# Interface replacements in a minibinder against a YokE-like PH domain

The target is the YokE-like PH domain-containing protein from Flavobacteriales bacterium.

Target sequence: MLFKTSQNQKKIREELVNICGKAYTLLEKIKYGFYGSPKYLLLNIRPTAFDIDFENYNDLVYCTIEMRTKGSAIYFRHKNEEYVLMSRYNQMSFLNNDGKLEAQVKNYILKLKIADTKAHKKFMQSFMKSRNFSSQ

Starting binder sequence: SEKERQEKIAELIKRAVDAEKKYEEAVAKKDELSKNGKPEEAKKVSFFDGHVEMNELLNQIALLKEQ

In silico complex, binder last:
């Protein structure tokens, strides 16, 4: 589910918990490690929503992924608006093809580029453990 | 040295605590602006930079702990 973070904050906080679950505490994040992704370059998101348009945008768009207890939240900024895309782990998948990463997140497909290969590998290990656990 | 590694980890934890506080303050400010019908001003308050900073600090801590 995709939201503008400038909109109804109460609904966004409720949907974050409902879809993605509780945020991990700072202590838990330190203990487990790699529960947040490195910065990825967001090349495209489909289908389009709101006024998002990568074809007519001159600046680079980056995203990060936050792991929560039931799923993940993907954050990015485009045209001075910040967005959050929320999904359960079982509705998320990744395909890595020649340094390009394609993420399917519910009905959205994100095309990403990996910049920090080491951090990406570590994050993906954590993500896949959580995804596999949630499917049990 | 082990002492230097532990000192660096402690420094990064302090920065992560401070980054979390800044993030919480940004959330509260964005919420207040949205509640007051000021969505254009709420756009100027960024969650994204806070997420990037938090992830970077936490990942650095995790890498040092693995050494």
């Amino acid at each position: 589910m995709l939201f503008k973070t400038s909109q109804n904050q109460k609904k966004i906080r409720e949907e974050l918990v409902n879809i993605c679950g509780k945020a991990y505490t700072l202590l838990e994040k330190i203990k487990y490690g790699f529960y947040g992704s490195p910065k990825y370059l967001l090349l495209n998101i489909r289908p389009t929503a709101f006024d998002i348009d990568f074809e007519n945008y001159n600046d680079l768009v980056y995203c990060t992924i936050e792991m929560r207890t039931k799923g993940s939240a993907i954050y990015f900024r485009h045209k001075n608006e910040e967005y959050v895309l929320m999904s359960r782990y079982n509705q998320m998948s990744f395909l890595n093809n020649d340094g390009k990463l394609e993420a399917q997140v519910k009905n959205y497909i994100l095309k990403l580029k990996i910049a920090d290969t080491k951090a990406h590998k570590k994050f993906m290990q954590s993500f896949m453990k959580s995804r596999n656990f949630s499917s049990q | 040295s082990e002492k230097e590694r532990q000192e660096k980890i402690a420094e990064l934890i302090k920065r992560a605590v401070d980054a979390e506080k800044k993030y919480e303050e940004a959330v509260a400010k964005k919420d207040e602006l949205s509640k007051n019908g000021k969505p254009e001003e709420a756009k100027k308050v960024s969650f994204f930079d806070g997420h990037v900073e938090m992830n970077e600090l936490l990942n650095q801590i995790a890498l040092l702990k693995e050494q």

All structures and binding effects described here are computed rather than measured.

## Binder helix 3 and the preceding loop

The first mutant carries E24N and H51Q, and the complex is predicted to hold as before. Binder position 24 has no persistent target contact in either form, while glutamine at 51 rests against target Y75 as histidine does. The starting design remains the running best.

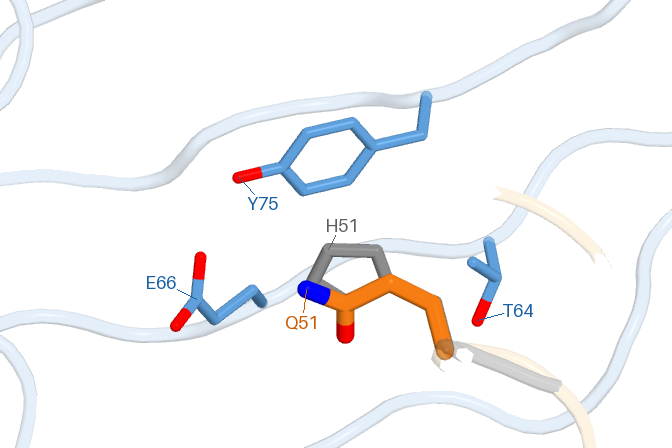
H51Q near target T64, E66 and Y75, with the old side chain in gray, the new one in orange and target residues in blue. Here and below, any dashes link polar atoms that lie close in one sampled model; the discussion ignores those that don't recur across predictions.

Judged against the running best, I61F diminishes predicted binding. Isoleucine only grazes target I30, whereas phenylalanine packs against it, and binder F48 gains contact with target R77. These added contacts do not explain the decline.

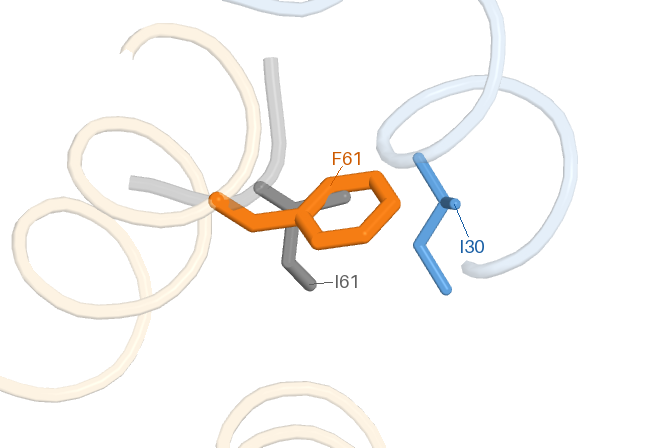
I61F beside target I30.

Predicted binding for the D31Q, F48Y, L58M and K65P mutant is far lower than for the running best. No reliable bound arrangement emerges. The replaced residues normally engage target R13, the strands around Y75, and K29 and I30. Proline may also distort helix 3, but no single cause is isolated.

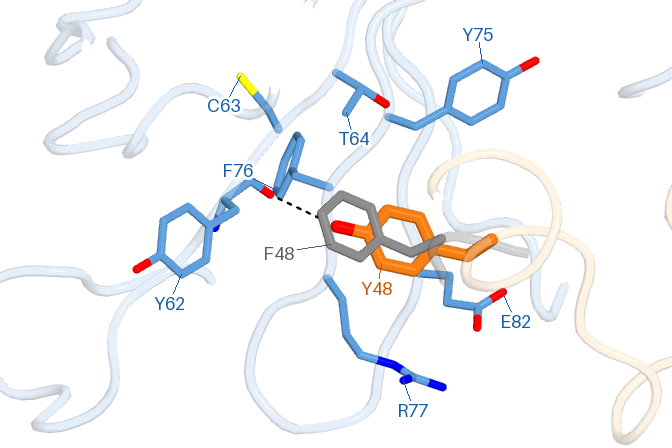
F48Y among target Y62, C63, Y75, F76 and E82.

With S46F, F47Y, I61F and K65I, the modelled complex weakens sharply, and the binder cannot be placed with confidence. Phenylalanine cannot reproduce the side-chain hydrogen bonding of loop residue S46, whose partners are target R77 and E82, although I61F is already unfavorable alone.

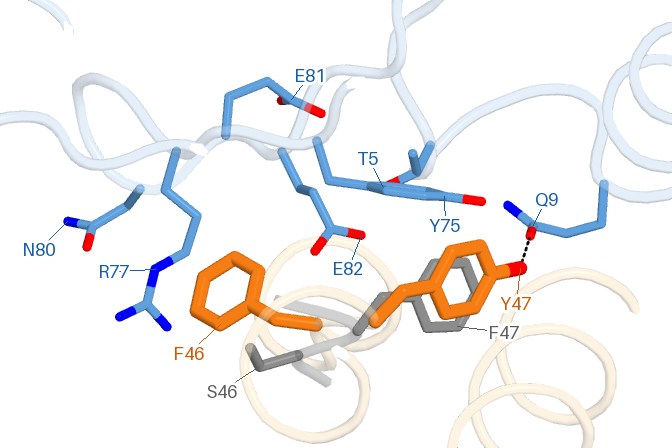
F47Y and S46F near target T5, Y75, R77 and E82.

## Contacts around target S6, R77 and F34

Together, V17D, S34I, K43E and H51I confer no appreciable change in predicted binding. Binder E43 turns a salt bridge with target E81 into a like-charge pairing, and I34 loses the hydrogen bond to the target S6 backbone. Broader packing by binder I51, on target T64, E66 and Y75, may compensate.

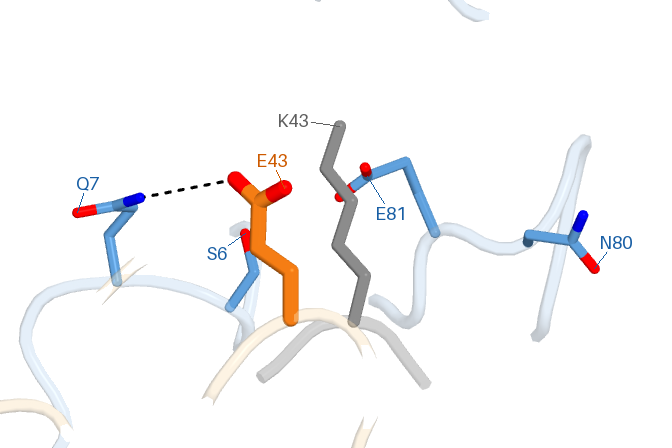
K43E near target S6 and E81.

Computed binding for the A42K and L63R mutant is lower than for the running best. Binder R63 trades packing on target F34 and K118 for a salt bridge to D116, while K42 in helix 2 finds no steady partner. Nonpolar packing may be worth more than an ion pair at position 63.

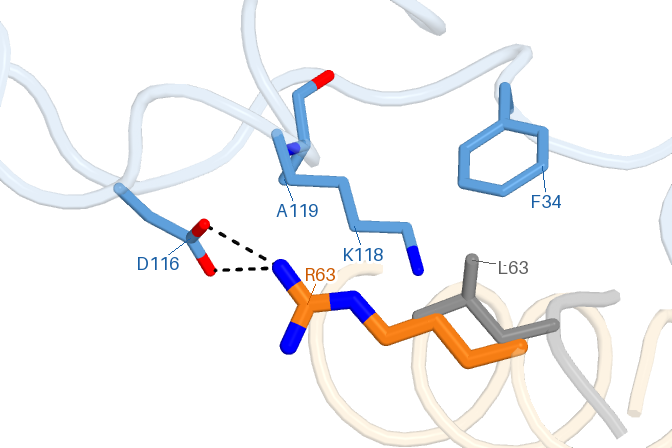
L63R near target F34, D116 and K118.

Owing to D31M, S46A, M54Q and A62Q, the predicted complex weakens. Binder M31 loses the salt bridge to target R13, and A46 loses the hydrogen bonds to target R77 and E82. Binder Q54 remains peripheral, while Q62 adds a hydrogen bond to the target I30 backbone. Their separate effects are unresolved.

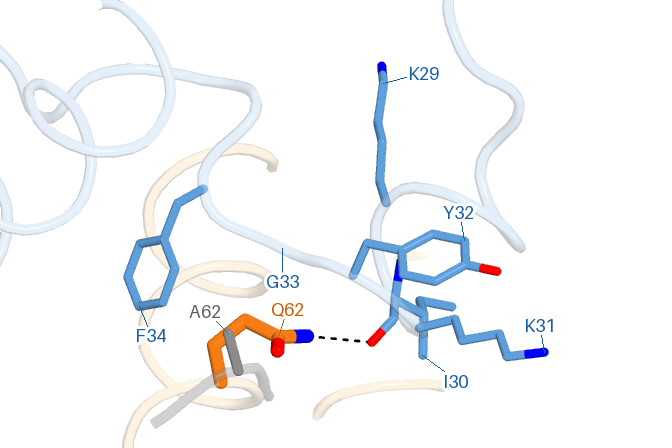
A62Q near target I30, G33 and F34.

Relative to the running best, still the starting design, S46R and K65R leave predicted binding about the same. Binder R46 gives up serine's hydrogen bonds and lies against the like-charged target R77, and R65 loses the bond to the target I30 backbone. Gains elsewhere, including a salt bridge from binder K30 to target E82, may offset these losses.

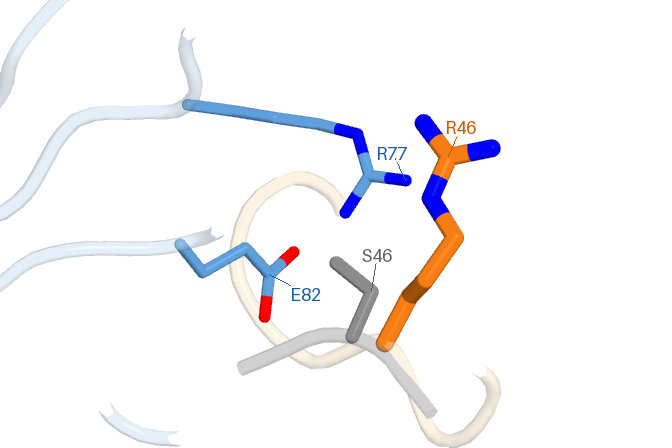
S46R beside target R77 and E82.

## Binder helix 1 and the interface flanks

Predicted binding for the Y23E mutant is higher than for the running best. Neither residue at this helix 1 position touches the target steadily, so the effect appears indirect: binder F48 gains packing on target R77, and binder N55 a hydrogen bond to target T64. Y23E is carried forward.

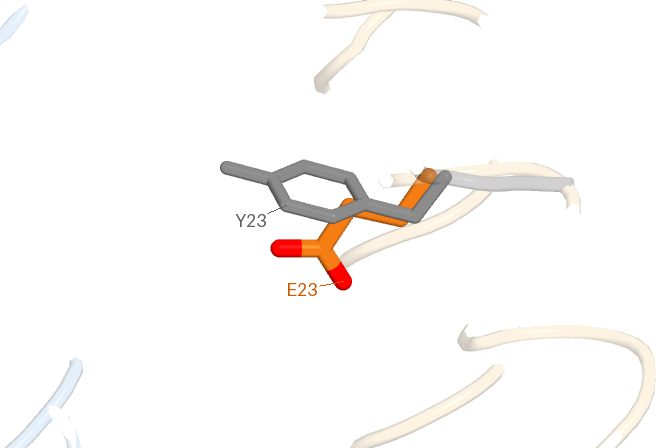
Y23E, with no target residue close enough to be drawn.

With E20G, A42R, I61L and E66M, the modelled complex weakens. Binder R42 bonds to the target S6 backbone and L61 packs against target I30, but G20 loses contact with target L26, and M66 meets target K122 without a salt bridge. Glycine may also destabilize helix 1.

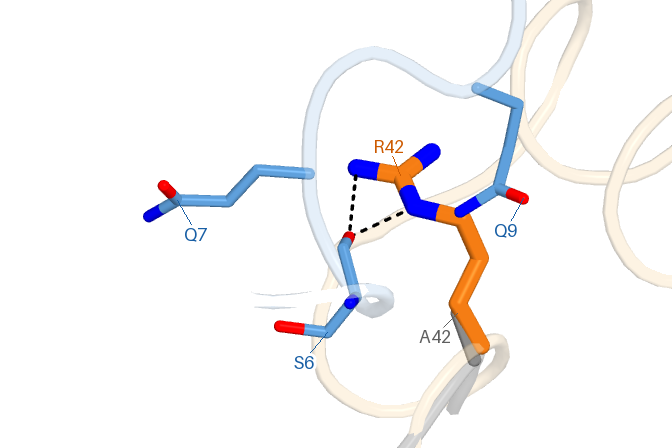
A42R near target S6, Q7 and Q9.

Judged against the running best, S34T, N36K, N59H and L63F improve predicted binding. Where serine only brushes the target, binder T34 bonds to the target S6 backbone and packs against Q7 and N8. Binder K36 has no stable contact.

In helix 3, H59 keeps the contacts with target F34 and G36 and adds S37, P38 and A119. Binder F63 extends from target F34 and K118 to A119 and K122. The rings plausibly cover this surface more fully, although the credit cannot be divided. All four replacements are carried forward.

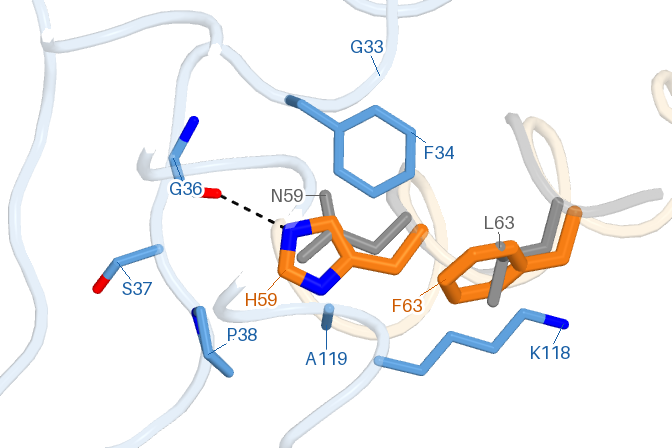
N59H and L63F near target F34, G36, S37, P38, K118 and A119.

Computed binding for the T34L mutant is far lower than for the new running best. Leucine contacts target S6 and Q9 but loses the S6 backbone hydrogen bond and the packing on Q7 and N8. A small hydroxyl-bearing residue seems to suit this target loop, though the earlier tolerance of S34I among other replacements suggests that context matters.

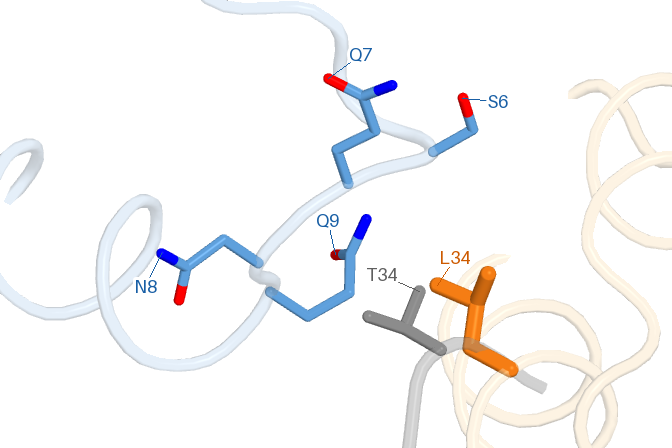
T34L beside target S6, Q7, N8 and Q9.

## The target strands and the K122 patch

Owing to A16S, F48R, V52N and E56D, the predicted complex weakens. Binder positions 16, 52 and 56 make only marginal contact, whereas F48 sits among target Y62, C63, Y75, F76 and E82. Arginine keeps only Y75 of these and bonds to target T64, and binder F47 loses its backbone bond to target E82. A charged side chain probably fits this largely aromatic site poorly.

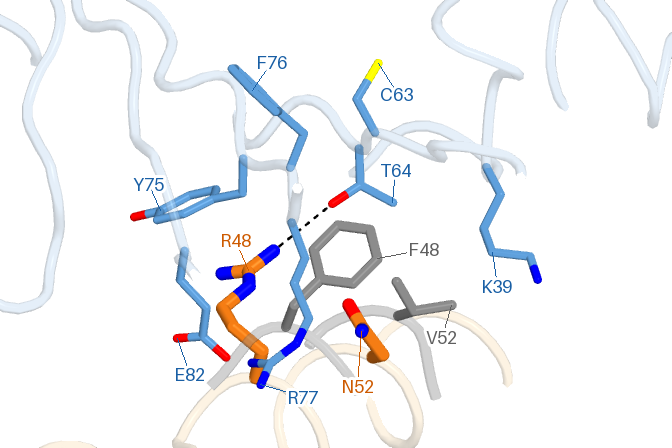
F48R and V52N near target K39, T64, Y75 and E82.

On its own, E56D confers essentially no change in predicted binding. The shorter acid loses only a glancing contact with target K39, which points to the other replacements as the source of the preceding decline. It is not retained.

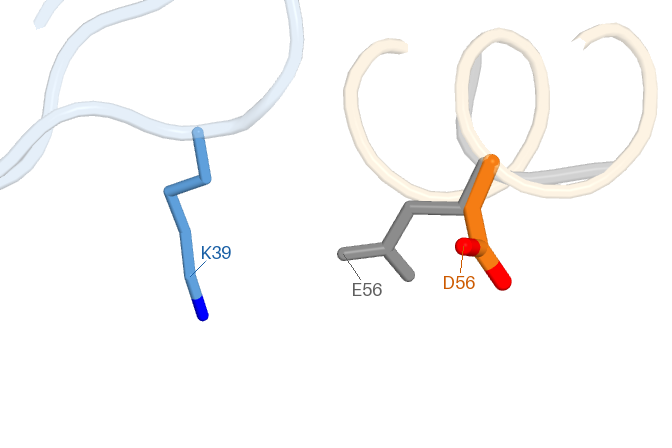
E56D near target K39.

Modelled binding for the F48I, N55D, F63N and E66K mutant falls far below that of the running best. Binder I48 no longer reaches target Y62 or C63, and D55 loses the bond to the target S37 backbone. Binder N63 gives up the ring's packing, while K66 brings a positive charge close to target K122. Disruption at several sites probably accounts for the size of the drop.

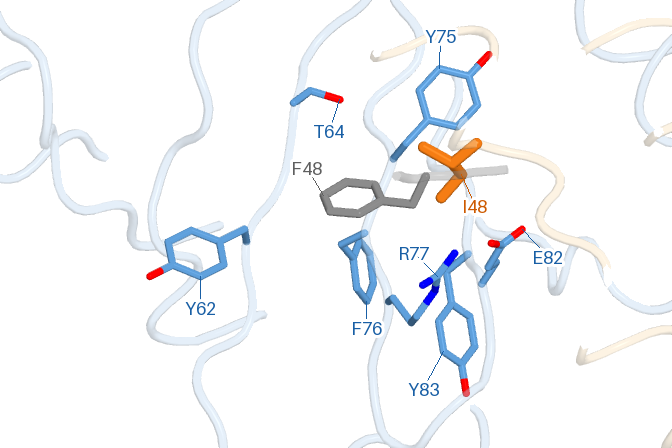
F48I near target Y62, Y75, F76 and E82.

With F48Y, D49E, L58I and F63A, the predicted complex weakens greatly. Binder Y48 bonds to the target Y62 backbone but loses C63 packing and the backbone bond to E82. Binder E49 loses the salt bridge to target R77, I58 shifts from target I30 toward L26, and A63 has no lasting contact. Both mutants containing F48Y fare poorly, but neither isolates it.

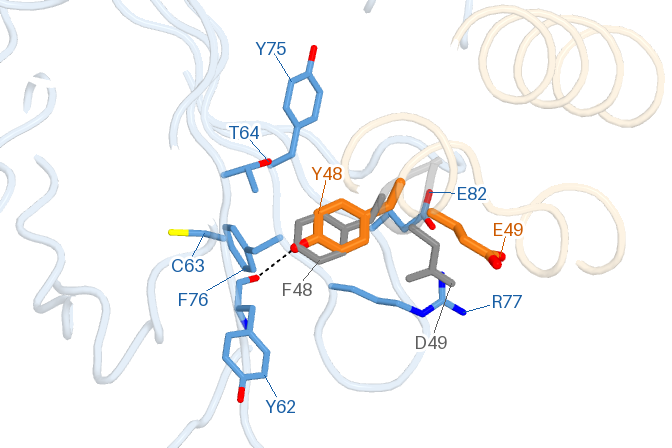
F48Y and D49E near target Y62, Y75, R77 and E82.

Compared with the running best, E66Q leaves predicted binding about level. The salt bridge to target K122 gives way to light contact with target F34 and K122, suggesting that this ion pair near the binder's C terminus contributes little. Glutamate is kept.

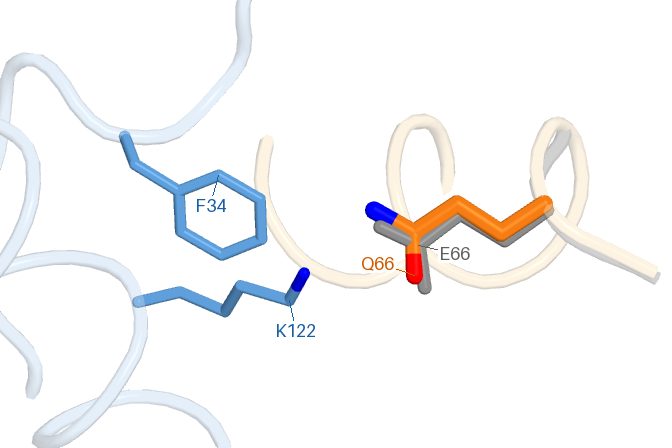
E66Q near target F34 and K122.

## The target helix at Q9 and R13

Predicted binding for the D31A and G50A mutant is higher than for the running best. Binder A31 still packs against target Q9 but loses the R13 salt bridge, and binder position 50 has no steady contact in either form. The contacts do not explain the gain; alanine may stabilize helices 1 and 3. Both replacements are kept.

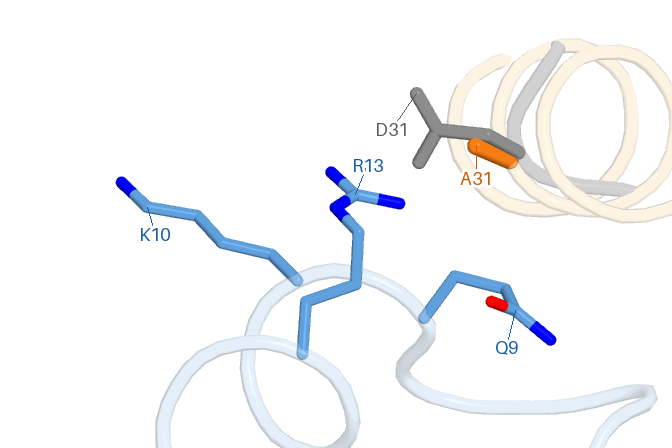
D31A near target Q9, K10 and R13.

## The whole interface

The best design overall carries Y23E, D31A, S34T, N36K, G50A, N59H and L63F. Its interface is modelled with confidence, and its predicted binding is far better than that of the starting design.

Final binder sequence: SEKERQEKIAELIKRAVDAEKKEEEAVAKKAELTKKGKPEEAKKVSFFDAHVEMNELLHQIAFLKEQ

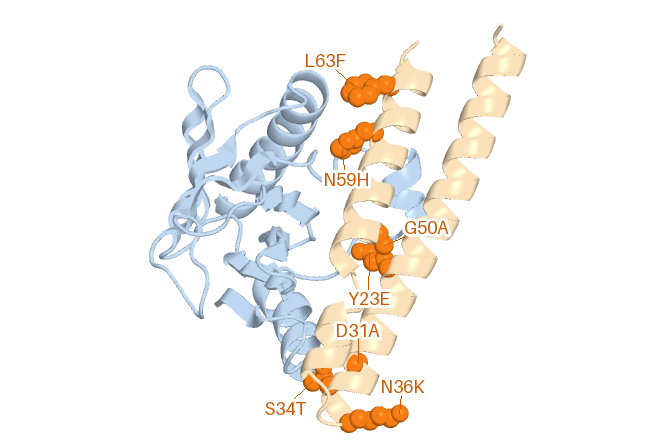
The final complex, with the target in pale blue, the binder in pale orange and side chains that differ from the start as orange spheres.

The predictions favor a binder whose helix 3 places phenylalanine at 48 against the target strands around Y62, Y75 and F76, and rings at 59 and 63 (histidine and phenylalanine) over target F34 and A119. Supporting contacts come from binder D49 to target R77, binder N55 to the target S37 backbone, and binder L58 to target K29 and I30. These preferences rest on combined replacements.

Single replacements favor threonine over leucine at binder position 34, facing the target S6 loop, and glutamate over tyrosine at 23. Alanines at 31 and 50 are favored as a pair, and the salt bridges to target R13 and K122 appear dispensable. The predictions argue against phenylalanine at binder position 61 and, less directly, against replacing F48, placing small or polar residues at 63, or introducing glycine or proline into the helices.